Client: An exposed tryptophan sits in the site on my target, the small ribosomal subunit protein bS6 from Bacillota.

The target sequence: MREYETMYILDPELDEESINGLVDKFKALIEERGGEVKEIDRWGKRRLAYPISHRKEGYYVVMNFSATPSAAQEMERVFKITTGVLRHIIFRKDK

My starting minibinder: QKYSYAEVKEIFEKMSEEDAKEYIRKTLADLSVGKLMNKIIERIDKESLVKLFYFIFGDDEDEQ

A model of the two together, with the target as the first chain:
Amino acid sequence: MREYETMYILDPELDEESINGLVDKFKALIEERGGEVKEIDRWGKRRLAYPISHRKEGYYVVMNFSATPSAAQEMERVFKITTGVLRHIIFRKDK
Amino acid sequence: QKYSYAEVKEIFEKMSEEDAKEYIRKTLADLSVGKLMNKIIERIDKESLVKLFYFIFGDDEDEQ
Repeated sequence: MREYETMYILDPELDEESINGLVDKFKALIEERGGEVKEIDRWGKRRLAYPISHRKEGYYVVMNFSATPSAAQEMERVFKITTGVLRHIIFRKDK
Repeated sequence: QKYSYAEVKEIFEKMSEEDAKEYIRKTLADLSVGKLMNKIIERIDKESLVKLFYFIFGDDEDEQ
């Protein structure tokens, strides 16, 4: 088990139910693979430094979790194929 | 000002970790997420700072 932090940007045109659904999807993905989601911090809609997929805003979410490297790798794969995820990044925490 | 990943690596290659944090804080100062990003910037290493900068300012070609 390793400590991770992920940040992902969701399409700002998604309604609240769709955003909640995506956040729950990624939480469940980690938990189903034996991980633990420790905190989800929704920063909300923010202006982007540059447009992504023609969007000038994005809905930011930060999630802190513990998981196996293989579970984190699977989440990155799912981020890449999930409609509505504009960008993603996963950090392994120092120490 | 979109950056390739190679360009981002080059910008940070010769900086100390502390200089990299300061550079990113200054660059983000005008973004609405800038203050929120400070929390993450404080706790990640230089390699992760490069990835974070690319996440914010990078083009899409090197992300995959």

How do they meet?

Consultant: All structures and outcomes here are computed from predicted complexes, not measured. The binder's third helix covers that tryptophan, W43. Its fourth helix crosses the target's strands at M7, I9, I89 and F91, reaching the loop at A49 and Y50. Each trial is compared with the reference, the best design so far.

Client: What does I40→H do?

Consultant: The modelled interaction gets weaker. Isoleucine rests against the target's E5 and W43. Histidine keeps both, hydrogen-bonds to E5 and reaches M7, while contacts around the target's Y50 rearrange. Partly burying a polar ring may cost more than the bond repays.

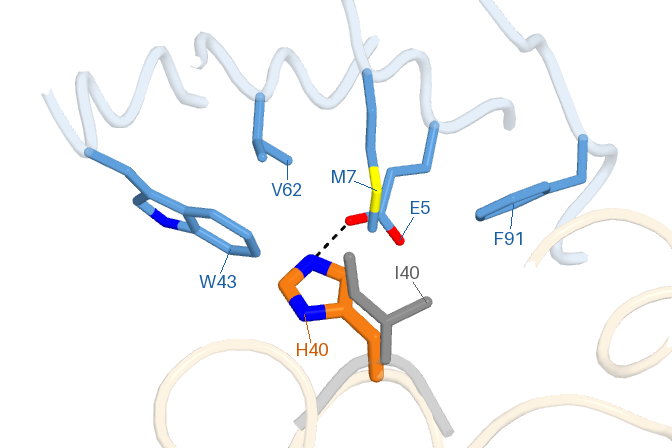
I40→H near the target's E5, M7 and W43, with the old side chain gray, the new one orange and target residues blue. Dashes in these pictures mark polar contacts in a single prediction; a bond that most other predictions lack is treated as absent in the text.

Client: And L52→V, in the fourth helix?

Consultant: It weakens the modelled interaction. Leucine lies against the target's F91, whereas valine only grazes I89 and F91, probably for lack of reach.

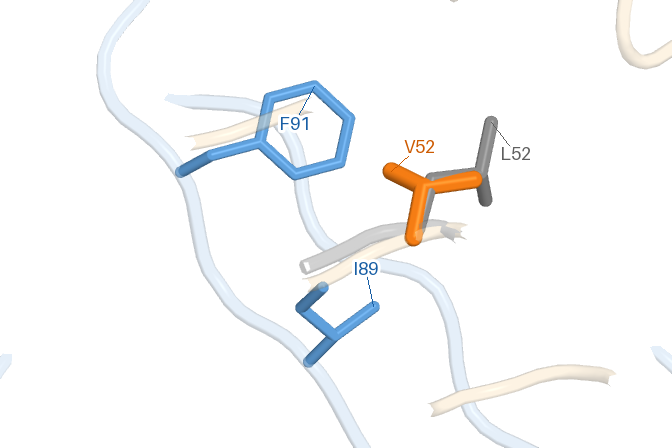
L52→V beside the target's I89 and F91.

Client: What about L31→N + I44→P + D45→H?

Consultant: The modelled interaction becomes much weaker, with no reliable placement of the binder. In its loops, L31 meets the target's A49 and I44 meets F91, while D45 has no steady partner. Lost hydrophobic contact or proline's rigidity could be responsible.

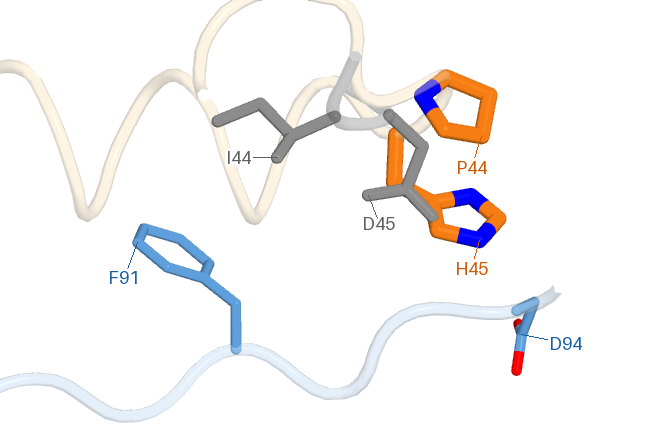
I44→P and D45→H near the target's F91 and D94.

Client: How does Y54→S fare?

Consultant: Predicted binding weakens sharply, and the pose becomes uncertain. Tyrosine only brushes the target's R87, so contacts don't explain this. Its ring may support the binder's own fold.

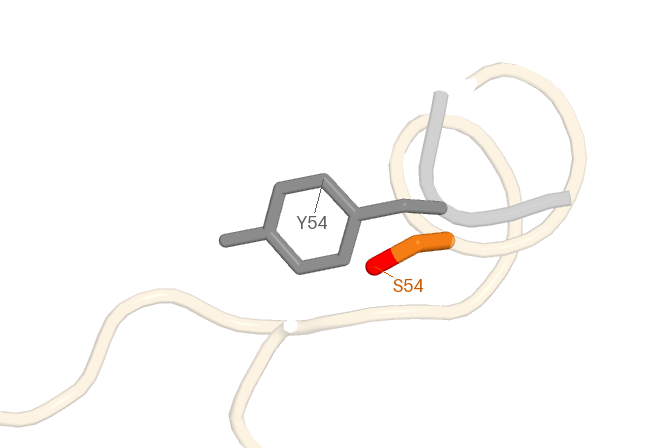
Y54→S, with the variant laid onto the reference pose.

Client: And I56→Y?

Consultant: The modelled interaction is far weaker. Isoleucine lightly touches the target's A49, Y50 and R87, and with tyrosine no dependable complex emerges. There may be too little room for a ring.

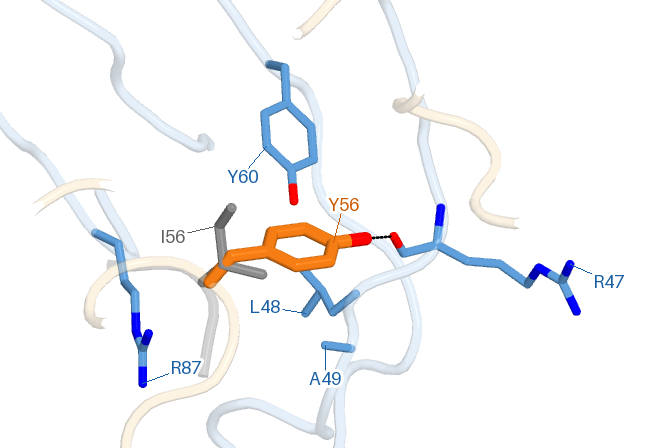
I56→Y near the target's A49, Y60 and R87.

Client: What happens with L52→M?

Consultant: This gives a weaker modelled interaction. Methionine meets the target's F91 just as leucine does, so the contacts offer no explanation. Its more flexible chain may cost more to hold still.

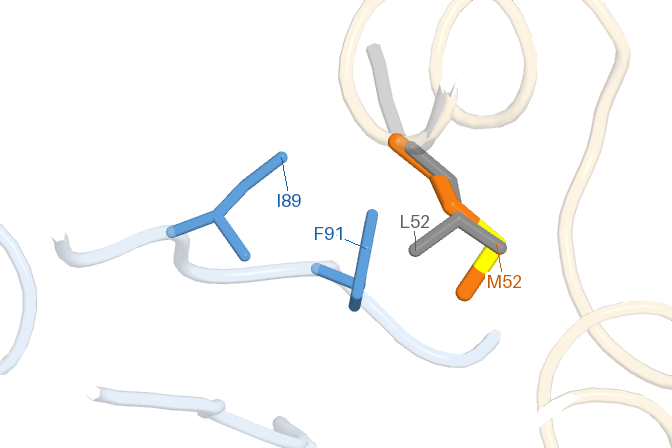
L52→M beside the target's I89 and F91.

Client: And R43→I + L52→I + F57→L?

Consultant: The modelled interaction weakens greatly, leaving no trustworthy pose. In the reference, R43 forms a salt bridge with the target's E5, L52 meets F91, and F57 covers A49 and Y50. The trial removes a charge and an aromatic ring together, so no single swap can be blamed.

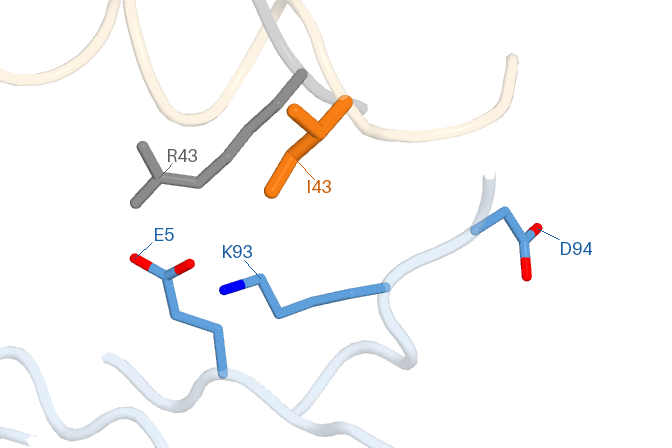
R43→I near the target's E5, K93 and D94.

Client: What does F55→Y do?

Consultant: It makes the modelled interaction much weaker, and the binder's position is unresolved. Phenylalanine nestles among the target's M7, I9, R87, H88 and I89, with a backbone hydrogen bond to R87. This largely hydrophobic patch probably has neither room nor a partner for a hydroxyl.

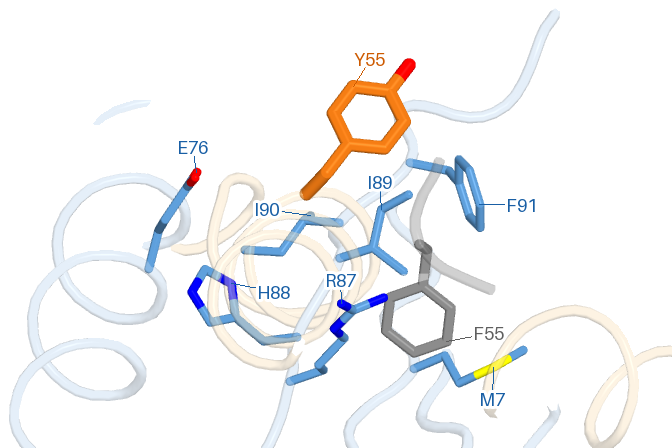
F55→Y laid onto the reference pose, near the target's M7, R87, H88 and I89.

Client: How about I56→L + G58→Y + D59→E?

Consultant: Predicted binding gets weaker. All three positions give up contact with the target's R87, including G58's backbone hydrogen bond. Y58 and E59 engage the target's Y50, which loses the binder's Q1, K2 and F57. New contacts with the target's W43, R47 and V62 apparently don't compensate.

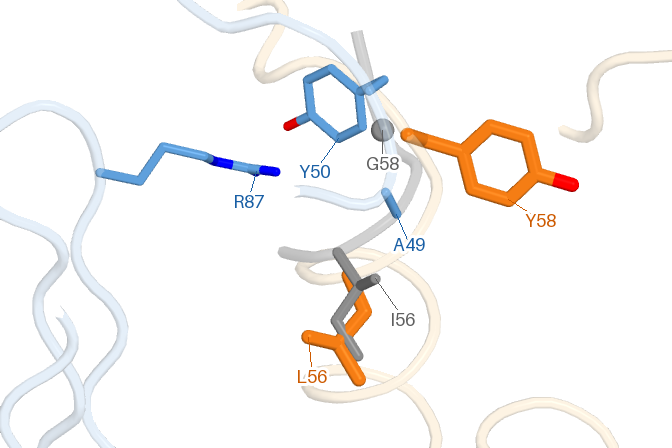
I56→L and G58→Y near the target's A49, Y50 and R87.

Client: And S48→I + L52→F + I56→K?

Consultant: A far weaker modelled interaction results, without a credible pose. S48 and L52 both lie against the target's F91, so larger replacements may crowd it. Lysine also brings positive charge near the target's R87. Either could contribute.

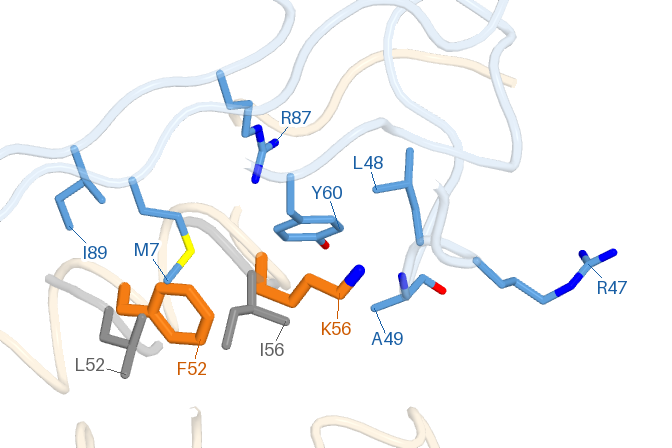
L52→F and I56→K laid onto the reference pose, near the target's M7, A49, R87 and I89.

Client: What about D45→Y?

Consultant: The modelled interaction weakens. Aspartate has no steady partner, while tyrosine reaches the target's K95, and contacts with R47 and W43 appear elsewhere. Those gains don't explain the result, though losing negative charge near K95 might.

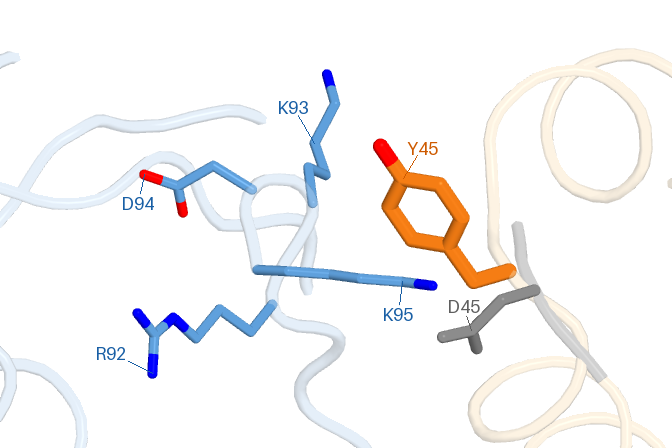
D45→Y near the target's R92, K93, D94 and K95.

Client: And K2→P?

Consultant: The modelled interaction gets stronger, and this becomes the reference. Both residues lean on the target's Y50, so the contacts don't show why. Proline may stiffen the binder's N-terminus, and its ring often sits well against aromatic rings.

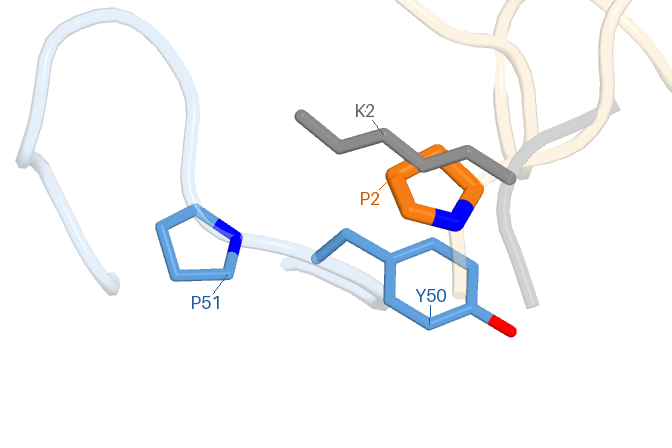
K2→P beside the target's Y50 and P51.

Client: What does F57→E do?

Consultant: It greatly weakens the modelled interaction. Phenylalanine covers the target's A49 and Y50, which glutamate hardly reaches. A carboxylate is probably a poor match for that nonpolar surface.

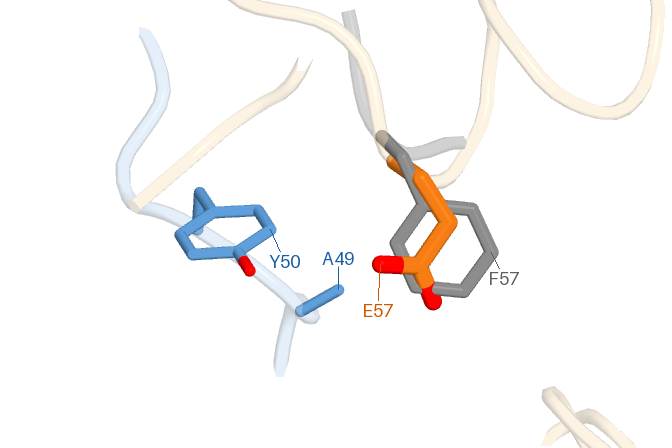
F57→E beside the target's A49 and Y50.

Client: And Q64→N?

Consultant: Predicted binding is essentially unchanged, so the reference stays. Neither amide makes lasting contact with the target from the binder's C-terminus.

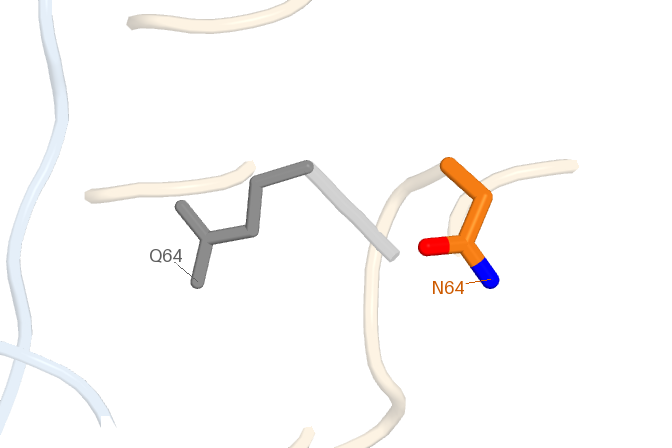
Q64→N, with the reference binder laid onto the new pose.

Client: How does V33→I + L36→K + S48→D fare?

Consultant: The modelled interaction strengthens, and all three join P2 in the reference. Like valine, I33 meets the target's W43, R46 and Y60. K36 still lies along W43 but adds a salt bridge to the target's D41, while D48 stays against F91 and pairs with K95. Elsewhere, the binder's S32 gains a backbone hydrogen bond to R46, and I40 leaves E5. Adding charge pairs while preserving packing plausibly helps, though no swap is isolated.

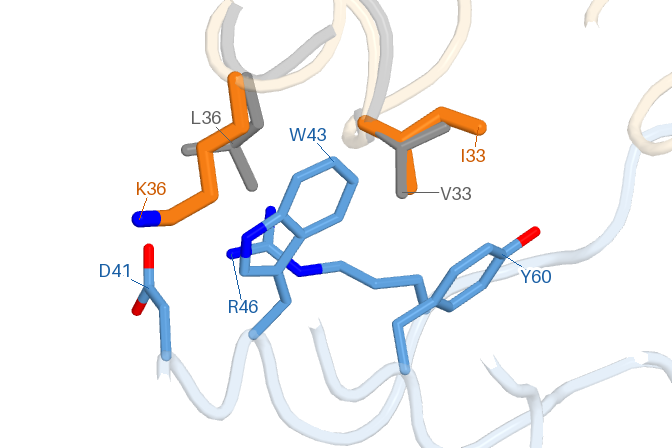
V33→I and L36→K near the target's D41, W43, R46 and Y60.

Client: What about S32→E + K36→R + R43→Y?

Consultant: The modelled interaction comes out weaker. R36 loses the bridge to the target's D41 and sits near the similarly charged R46. Y43 replaces the bridge to E5 with a hydrogen bond and packing. E32 lies against R46 and bonds to R47's backbone, but the lost charge pairs probably matter more.

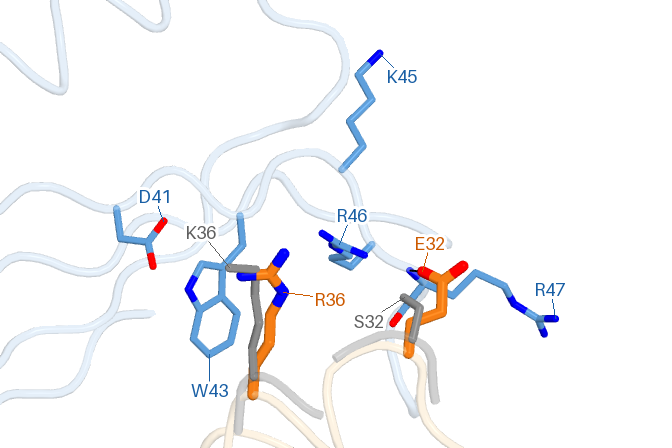
S32→E and K36→R near the target's D41, W43, R46 and R47.

Client: And K51→R + D59→P + D60→P?

Consultant: Predicted binding is much weaker. R51 sits more firmly than lysine on the target's I89 and bonds to I90's backbone. The prolines touch the target's Y50 and I52, but D59's backbone hydrogen bond and D60's salt bridge to R87 disappear, as does L31's contact with A49. Loosening the hold on R87 is a likely cause.

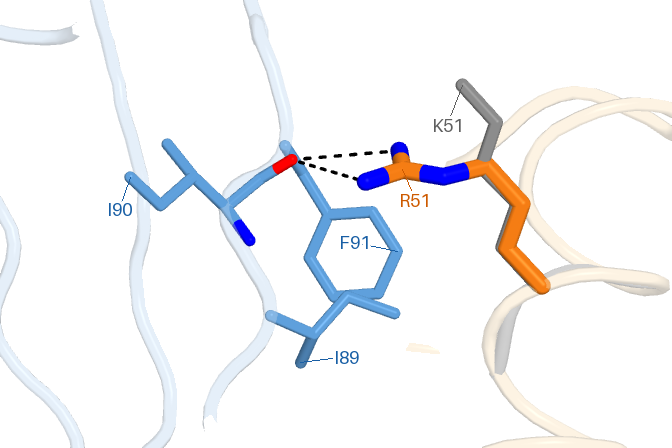
K51→R beside the target's I89, I90 and F91.

Client: What happens with S32→D + L52→N + E63→Y?

Consultant: The modelled interaction stays about level, so the reference stands. D32 forms a salt bridge with the target's R46, N52 still meets F91, and position 63, previously free, reaches R87 and H88. However, the binder's K36 loses D41 and approaches R46. Gains and losses may cancel.

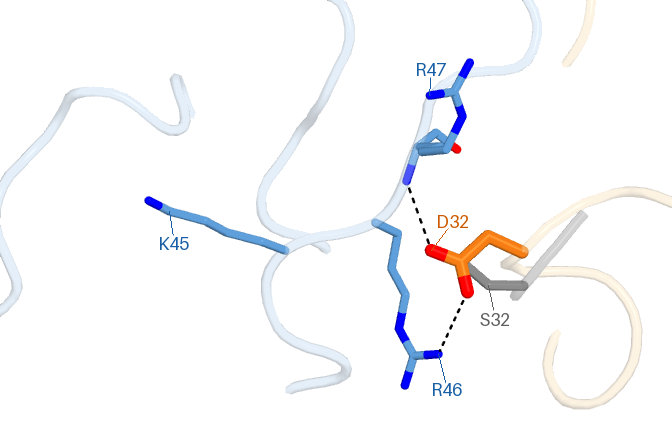
S32→D near the target's K45, R46 and R47.

Client: Which design is best overall?

Consultant: The one carrying K2→P + V33→I + L36→K + S48→D. Its modelled interaction is far stronger than the starting design's, and its interface is predicted with confidence.

Its sequence: QPYSYAEVKEIFEKMSEEDAKEYIRKTLADLSIGKKMNKIIERIDKEDLVKLFYFIFGDDEDEQ

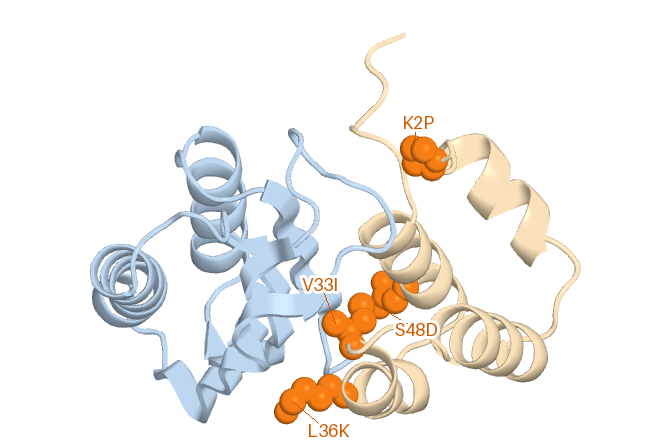
The whole final complex, with the target pale blue, the binder pale orange and the changed side chains as orange spheres.

Client: So what does this target want from a binder?

Consultant: The predictions favor a hydrophobic centre edged with complementary charges. In the binder, that means phenylalanine at 55 for the patch around the target's M7 and I89, and phenylalanine at 57 with proline at 2 for Y50. Nonpolar side chains at 33, 37 and 40 cover W43, and those at 44 and 52 meet F91. At 52, leucine outperforms valine and methionine, though asparagine is tolerated in one combination.

Around the edge, the favored design pairs K36 with the target's D41, R43 with E5, D45 and D48 with K95, and D60 with R87. The predictions argue against a hydroxyl on the ring at 55, glutamate at 57, histidine at 40, serine at 54 and tyrosine at 56, and against trading those salt bridges for extra contacts.